User: A tyrosine on one of the target's strands lies against my minibinder's first helix. The target is a DUF1573 domain-containing protein from Segatella copri.

Target sequence: MKKLFFLLWMTGIGCLTMAKNPVGKIEFEKTSFHFGTFEKRIVRTCVFVFKNTGSAPVVINQVNTTCNCTSVRFAQIPILPNKKGYITVIYDGKYYNKGHFRKSIDVWSNAENGMVRLFISGTTK

Starting binder: DPPPMYYEFDTKDPEEIFEIMMGMIENENGYHPSVKDYEEYIKEFKKSANYQNSEDLKKAVKLLEEKLEELKAQ

Backbone model:
């Protein structure tokens, strides 16, 4: 009787533990964008595309940049499972030194993989 | 004068650029963007410094304008 009861209990627990809580997952198509060479007075804009490959909505909580030369526009709505989200990154190097740059963008969300780091790079003349 | 702004997409395919533009509008305005939301984005893309010399951007904006006209007809 105890062994049979234990087997039924273990089967029930196994089923429960296989039923994961719904979580979002962020999958970016690319995590780097290269602007090439351009005059520093020109504002350059690119768009990073991701897909929610998880089973719950993804909400982007915060996006951090490393300097005032880099700003972002990002999804203001929950991104539903199997839907795409978009992050627009804007580089304005007018008040910064000419030369090579590489800037990181940290995307914080409720997704299972948490923070994702993006990069932009280029050379201003 | 405002600085020139270039929109860069990691694709040359106008249909892919159009899908990204649609996604940008929806991401900021919801799944049912208004006619005004579309008009503001079309205006922004047409003001970009690289619009006049980019056939890919012109074709993508044309697809966006066709979407706008579909919404107006509803």

What happens if binder Glu26, which only grazes target Ile77, becomes Lys?

Model: All structures and binding outcomes here are computed from models, not measured. Each variant is compared with the reference, the best design so far.

Glu26 to Lys ranks about the same and is not kept. Lys also just brushes Ile77, so charge probably matters little there.

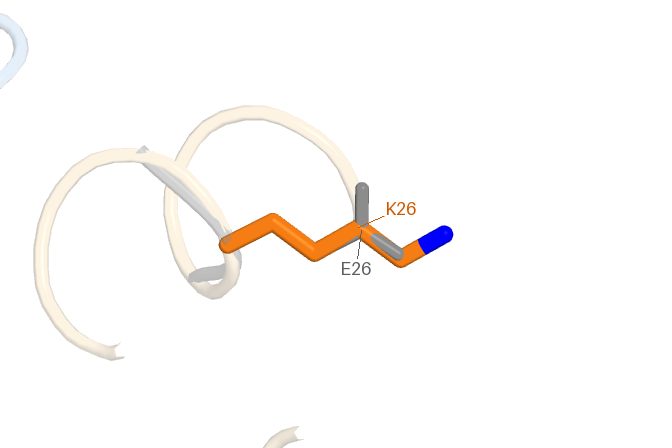
Glu26 to Lys, with the old side chain gray and the new orange; target residues, blue elsewhere, are too distant to draw. Dashes in these pictures mark polar contacts in a single prediction; a bond that most other predictions lack is treated as absent in the text.

User: What about Asn27 to Tyr in that helix? Asn touches target Ala75, Gly85 and Tyr86, and hydrogen-bonds to the backbones of Gln76 and Tyr86.

Model: It is predicted to bind far worse. The ring reaches target Ile77 and Ile79, but the bond to Tyr86 disappears. Extra greasy contact apparently cannot replace it.

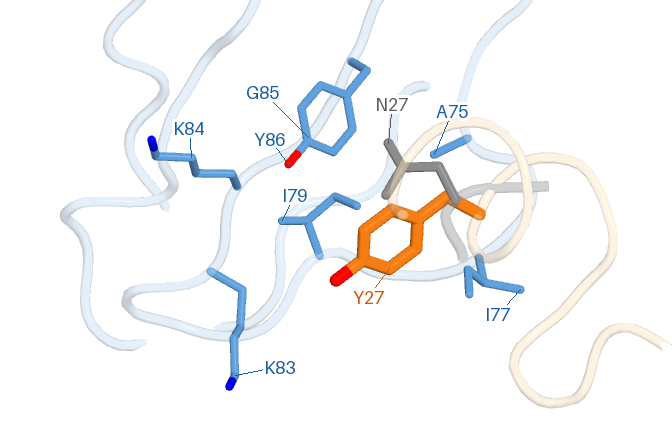
Asn27 to Tyr, with target Ala75, Ile77, Ile79 and Tyr86.

User: And Met5 to Val? This binder loop residue rests against target Val43.

Model: The mutation is predicted to be tolerated, with no real gain, so Met stays. Val keeps that contact, suggesting a long side chain is unnecessary.

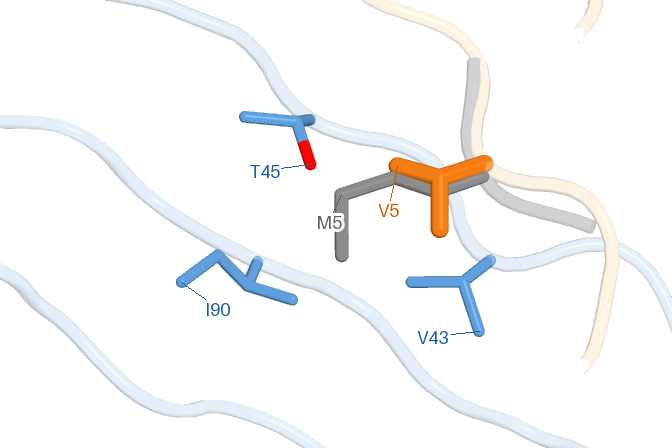
Met5 to Val, with target Val43, Thr45 and Ile90.

User: How about Glu8 to Asp with Ile20 to Arg? On the binder's strand, Glu8 touches target Phe33 and Phe35, forms a salt bridge with Arg44 and pairs with Thr45's backbone. In the helix, Ile20 meets target Val47, Val49 and Tyr86.

Model: The modelled interface improves, and this becomes the reference. Asp8 keeps Phe33 and Thr45 but loses Phe35 and Arg44. Arg20 gives up Val47, still lies against Val49 and Tyr86, and forms a salt bridge with target Glu29. That may help, but this variant cannot separate the mutations.

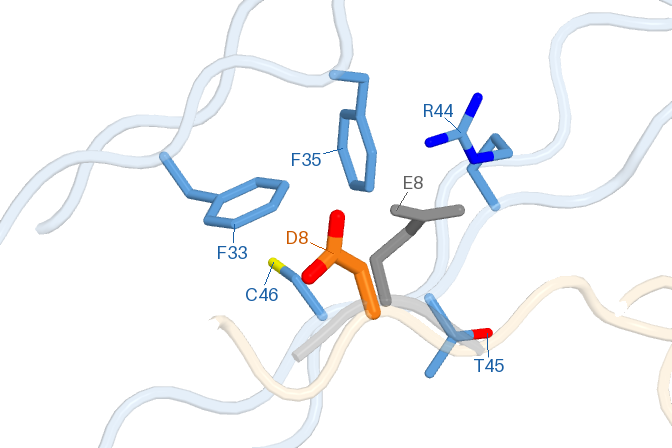
Glu8 to Asp, with target Phe33, Phe35, Arg44 and Thr45.

User: Take Tyr6 to Leu with Glu28 to Lys. Tyr6 touches target Arg44 and pairs with the backbones of Val43 and Thr45; Glu28 forms a salt bridge with target Arg73.

Model: The pair ranks worse. Leu6 preserves those contacts, while Lys28 loses the bridge and only skims target Gln76. A positive charge near Arg73 is the likelier culprit, though neither mutation is isolated.

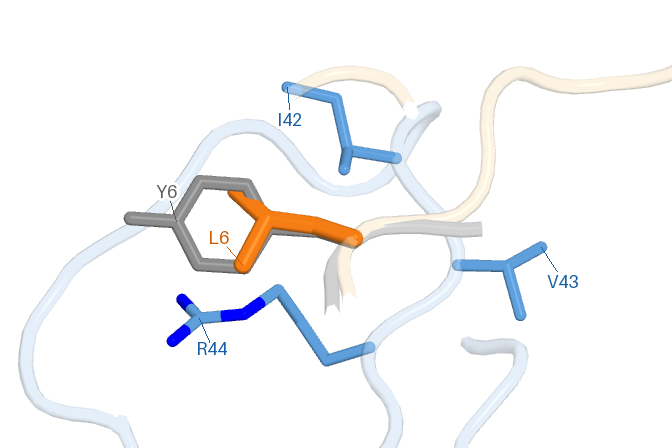
Tyr6 to Leu, with target Ile42, Val43 and Arg44.

User: What of Asn27 to Gln, where Asn touches target Ala75 and bonds to Gln76 and Tyr86?

Model: Predicted affinity is essentially unchanged, so Asn stays. The longer amide retains those bonds, adds one to target Lys84's backbone and reaches Ile77 and Ile79. The contacts don't explain the lack of gain.

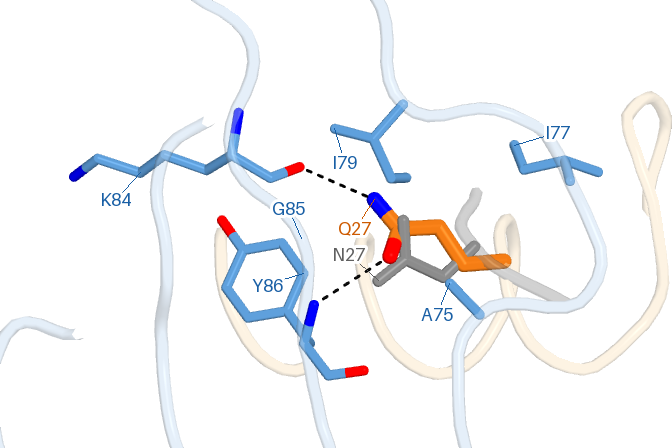
Asn27 to Gln, with target Ile77, Ile79, Lys84 and Tyr86.

User: Suppose we go back from Asp8 to Glu, keeping Arg20? Asp touches target Phe33 and pairs with Thr45.

Model: The modelled interface deteriorates, so Asp8 earns its place alongside Arg20. Glu restores the salt bridge with target Arg44, while binder Asp10 loses touch with Phe33. Other contacts shift both ways, leaving the cause unclear.

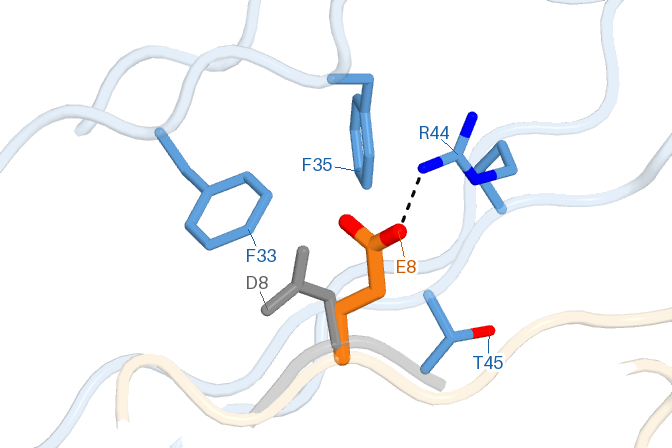
Asp8 to Glu, with target Phe33, Phe35, Arg44 and Thr45.

User: And Met5 to Thr? In the reference, Met touches target Val43 and Ile90.

Model: This is predicted to be advantageous and is carried forward. Thr lies against target Val43 and Thr45, hydrogen-bonding to both backbones and to Thr45's side chain. Since similarly shaped Val brought no gain earlier, the hydroxyl probably makes the difference. Binder Glu44 loses its salt bridge with target Arg73, evidently an affordable loss.

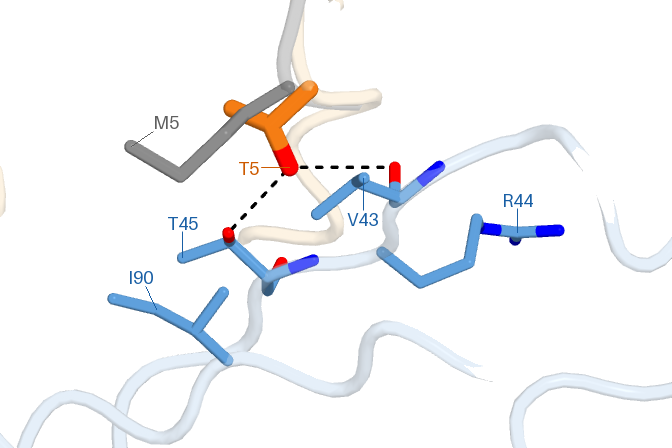
Met5 to Thr, with target Val43, Arg44, Thr45 and Ile90.

User: How does Tyr7 to Asp with Tyr31 to Lys fare? Tyr7 lies against target Thr45; Tyr31, in a loop, touches target Ile77 and bonds to Pro78's backbone.

Model: Predicted affinity is much lower. Asp7 trades Thr45 for a salt bridge with target Arg44, Lys31 hardly reaches Ile77, and binder Tyr6 loses its backbone bond to Val43. Removing either ring could be responsible.

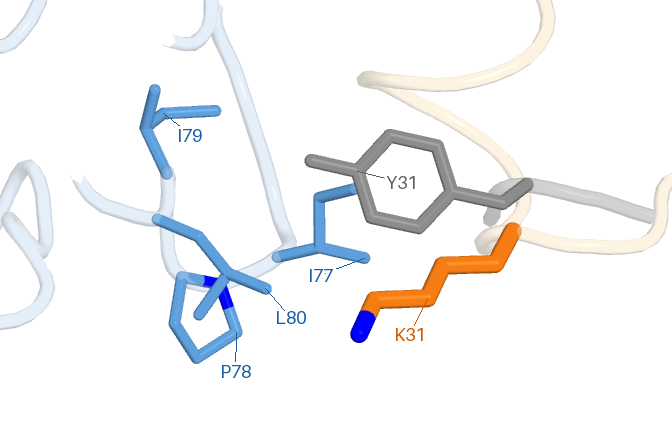
Tyr31 to Lys, with target Ile77, Pro78, Ile79 and Leu80.

User: What about Asn27 to Arg? Asn now touches target Phe74 and Ala75, still bonding to Gln76 and Tyr86.

Model: It ranks far worse. Arg touches Ala75 and Tyr86 but makes neither hydrogen bond. The long, charged side chain probably cannot fit where the amide does.

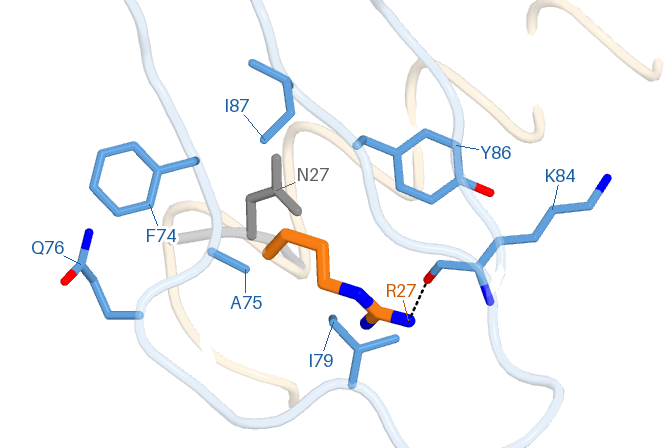
Asn27 to Arg, with target Phe74, Ala75, Gln76 and Tyr86.

User: And Asp10 to Gln with Asn27 to Lys? Asp10, in a loop, touches target Phe33 and forms a salt bridge with Lys30; Asn27 has those same bonds.

Model: The variant is predicted to bind far worse. The model cannot place it reliably, so its contacts are unknown. Losing either the acid or the amide at 27 could explain this.

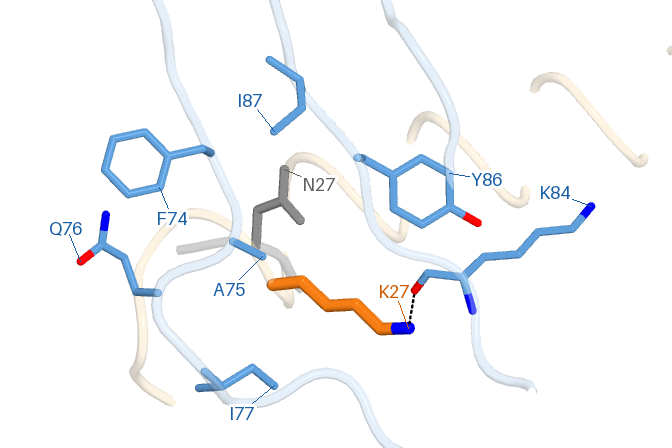
Asn27 to Lys, with target Ala75, Gln76, Lys84 and Tyr86.

User: Does Glu19 to Leu matter? This helix residue only brushes target Tyr86.

Model: The ranking hardly moves, and Glu stays. Binder Tyr31 picks up target Leu80, but Leu19 remains at the fringe, probably too distant to bury much surface.

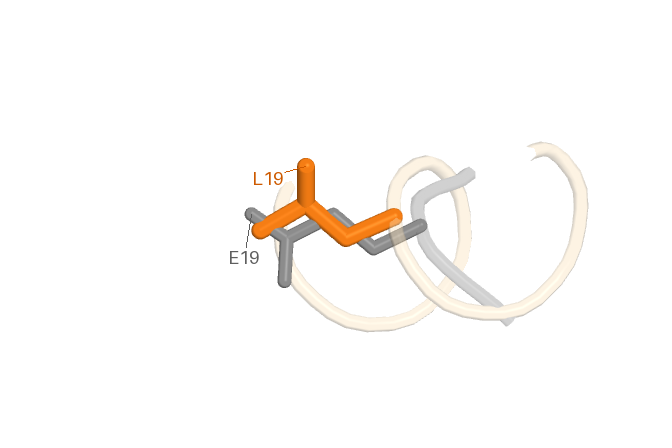
Glu19 to Leu, with no target residue near enough to draw.

User: What happens with Thr5 to Phe, where Thr hydrogen-bonds to target Val43 and Thr45?

Model: It is predicted to be very damaging. Phe touches only Val43 and has no hydroxyl to make those bonds. Met and Val lack one too, so the ring's bulk may add to the cost.

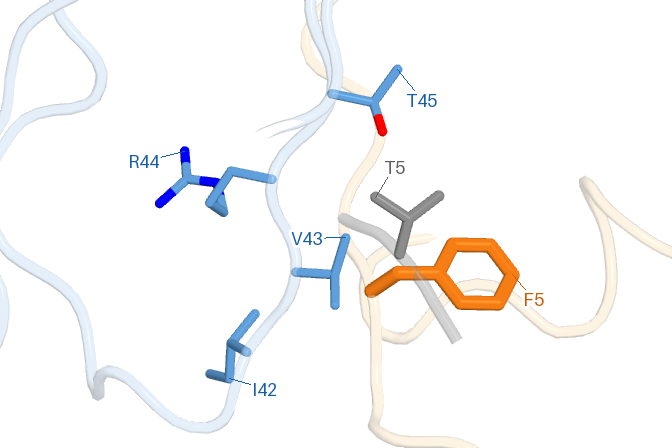
Thr5 to Phe, with target Ile42, Val43, Arg44 and Thr45.

User: And Gly23 to Asp? This helix glycine makes slight contact with target Tyr86.

Model: The modelled interface deteriorates sharply. Asp only grazes target Lys84 and Tyr86, with no salt bridge, and nearby contacts rearrange. Crowding or a partly buried charge is plausible, but the contacts don't settle it.

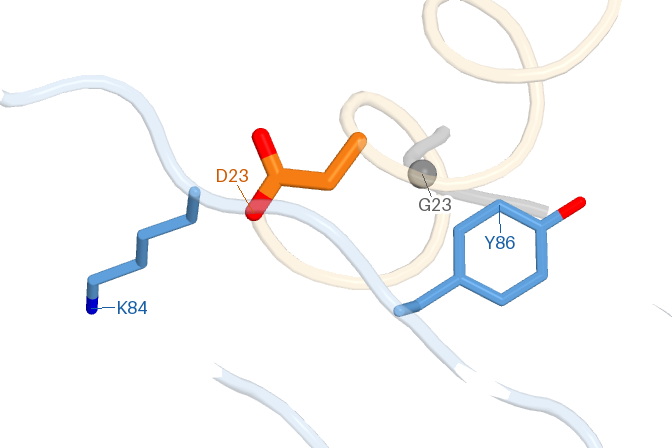
Gly23 to Asp, with target Lys84 and Tyr86.

User: How does Asn27 to Gln do with Thr5 present? Asn still touches target Phe74 and Ala75 and bonds to Gln76 and Tyr86.

Model: Here it ranks better and becomes the reference. Gln again keeps those bonds, adds target Lys84's backbone and reaches Ile77 and Ile79. Binder Glu28 also gains a hydrogen bond to target Thr88, while binder Tyr31 loses its bond to Pro78. Extra reach with the amide intact likely helps, though why it pays only alongside Thr5 is unclear.

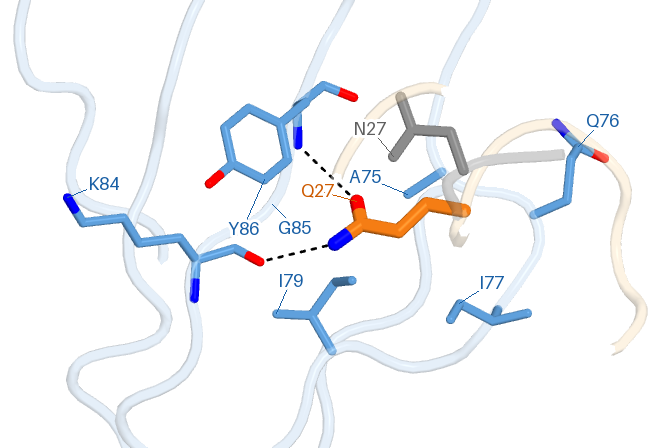
Asn27 to Gln, with target Gln76, Ile77, Ile79, Lys84 and Tyr86.

User: What about Glu28 to Asp? Glu lies along target Arg73, forms a salt bridge with it and bonds to Thr88.

Model: Predicted affinity is far lower. Asp keeps the bridge but loses the close packing and the Thr88 bond, suggesting that length matters as well as charge.

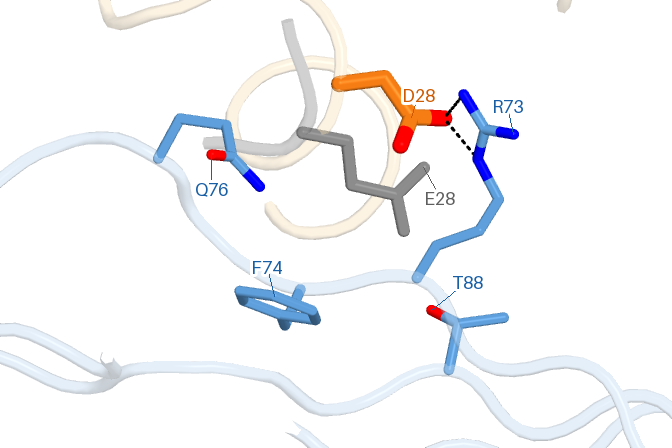
Glu28 to Asp, with target Arg73, Phe74, Gln76 and Thr88.

User: And Glu19 to Phe with Met24 to Asn? Glu19 skims target Tyr86, and Met24 rests on target Val47.

Model: The pair ranks far worse, with no dependable binding pose. Position 19 tolerated Leu, so putting a polar residue against Val47 is the likelier cause, but Phe cannot be excluded.

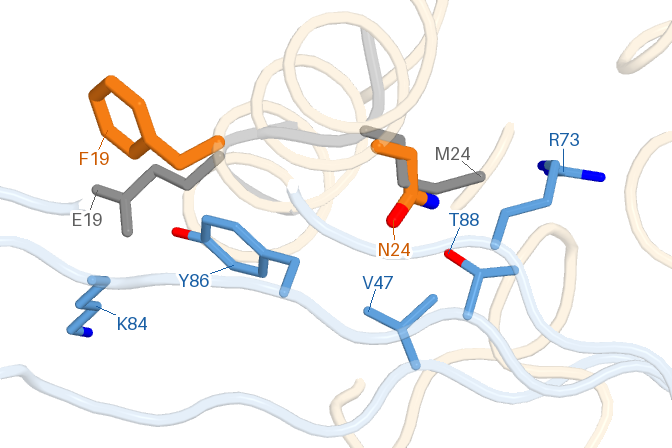
Glu19 to Phe and Met24 to Asn, overlaid on the earlier pose, with target Val47, Arg73 and Tyr86.

User: Which design comes out best?

Model: The one carrying Met5 to Thr, Glu8 to Asp, Ile20 to Arg and Asn27 to Gln. It ranks far better than the start, with a confidently modelled interface.

Final binder: DPPPTYYDFDTKDPEEIFERMMGMIEQENGYHPSVKDYEEYIKEFKKSANYQNSEDLKKAVKLLEEKLEELKAQ

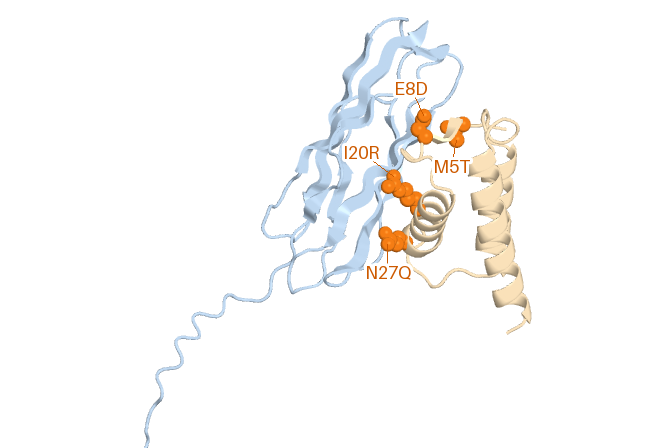
The final complex, target pale blue and binder pale orange, with side chains changed from the start as orange spheres.

User: So what does this target want?

Model: The predictions favor a binder strand, positions 6 to 8, paired with the backbones of target Val43 and Thr45 and preceded by a small hydroxyl-bearing Thr5. Asp suits position 8, where in the final model it touches target Phe33 and Phe35 and does form a salt bridge with Arg44. Binder Asp10 complements target Lys30.

On the helix, they favor a neutral amide at 27, ultimately Gln, bonding to the backbones of target Lys84 and Tyr86. Position 28 needs Glu's charge and reach for target Arg73 and Thr88. Arg20 facing target Glu29 and hydrophobic Met24 on target Val47 fit well, though neither is tested alone.

They argue against Phe at 5, aromatic or positive residues at 27, Asp at 23 or 28, and replacing Tyr7 and Tyr31 together with charged residues. The single mutations at fringe positions 19 and 26 make little predicted difference.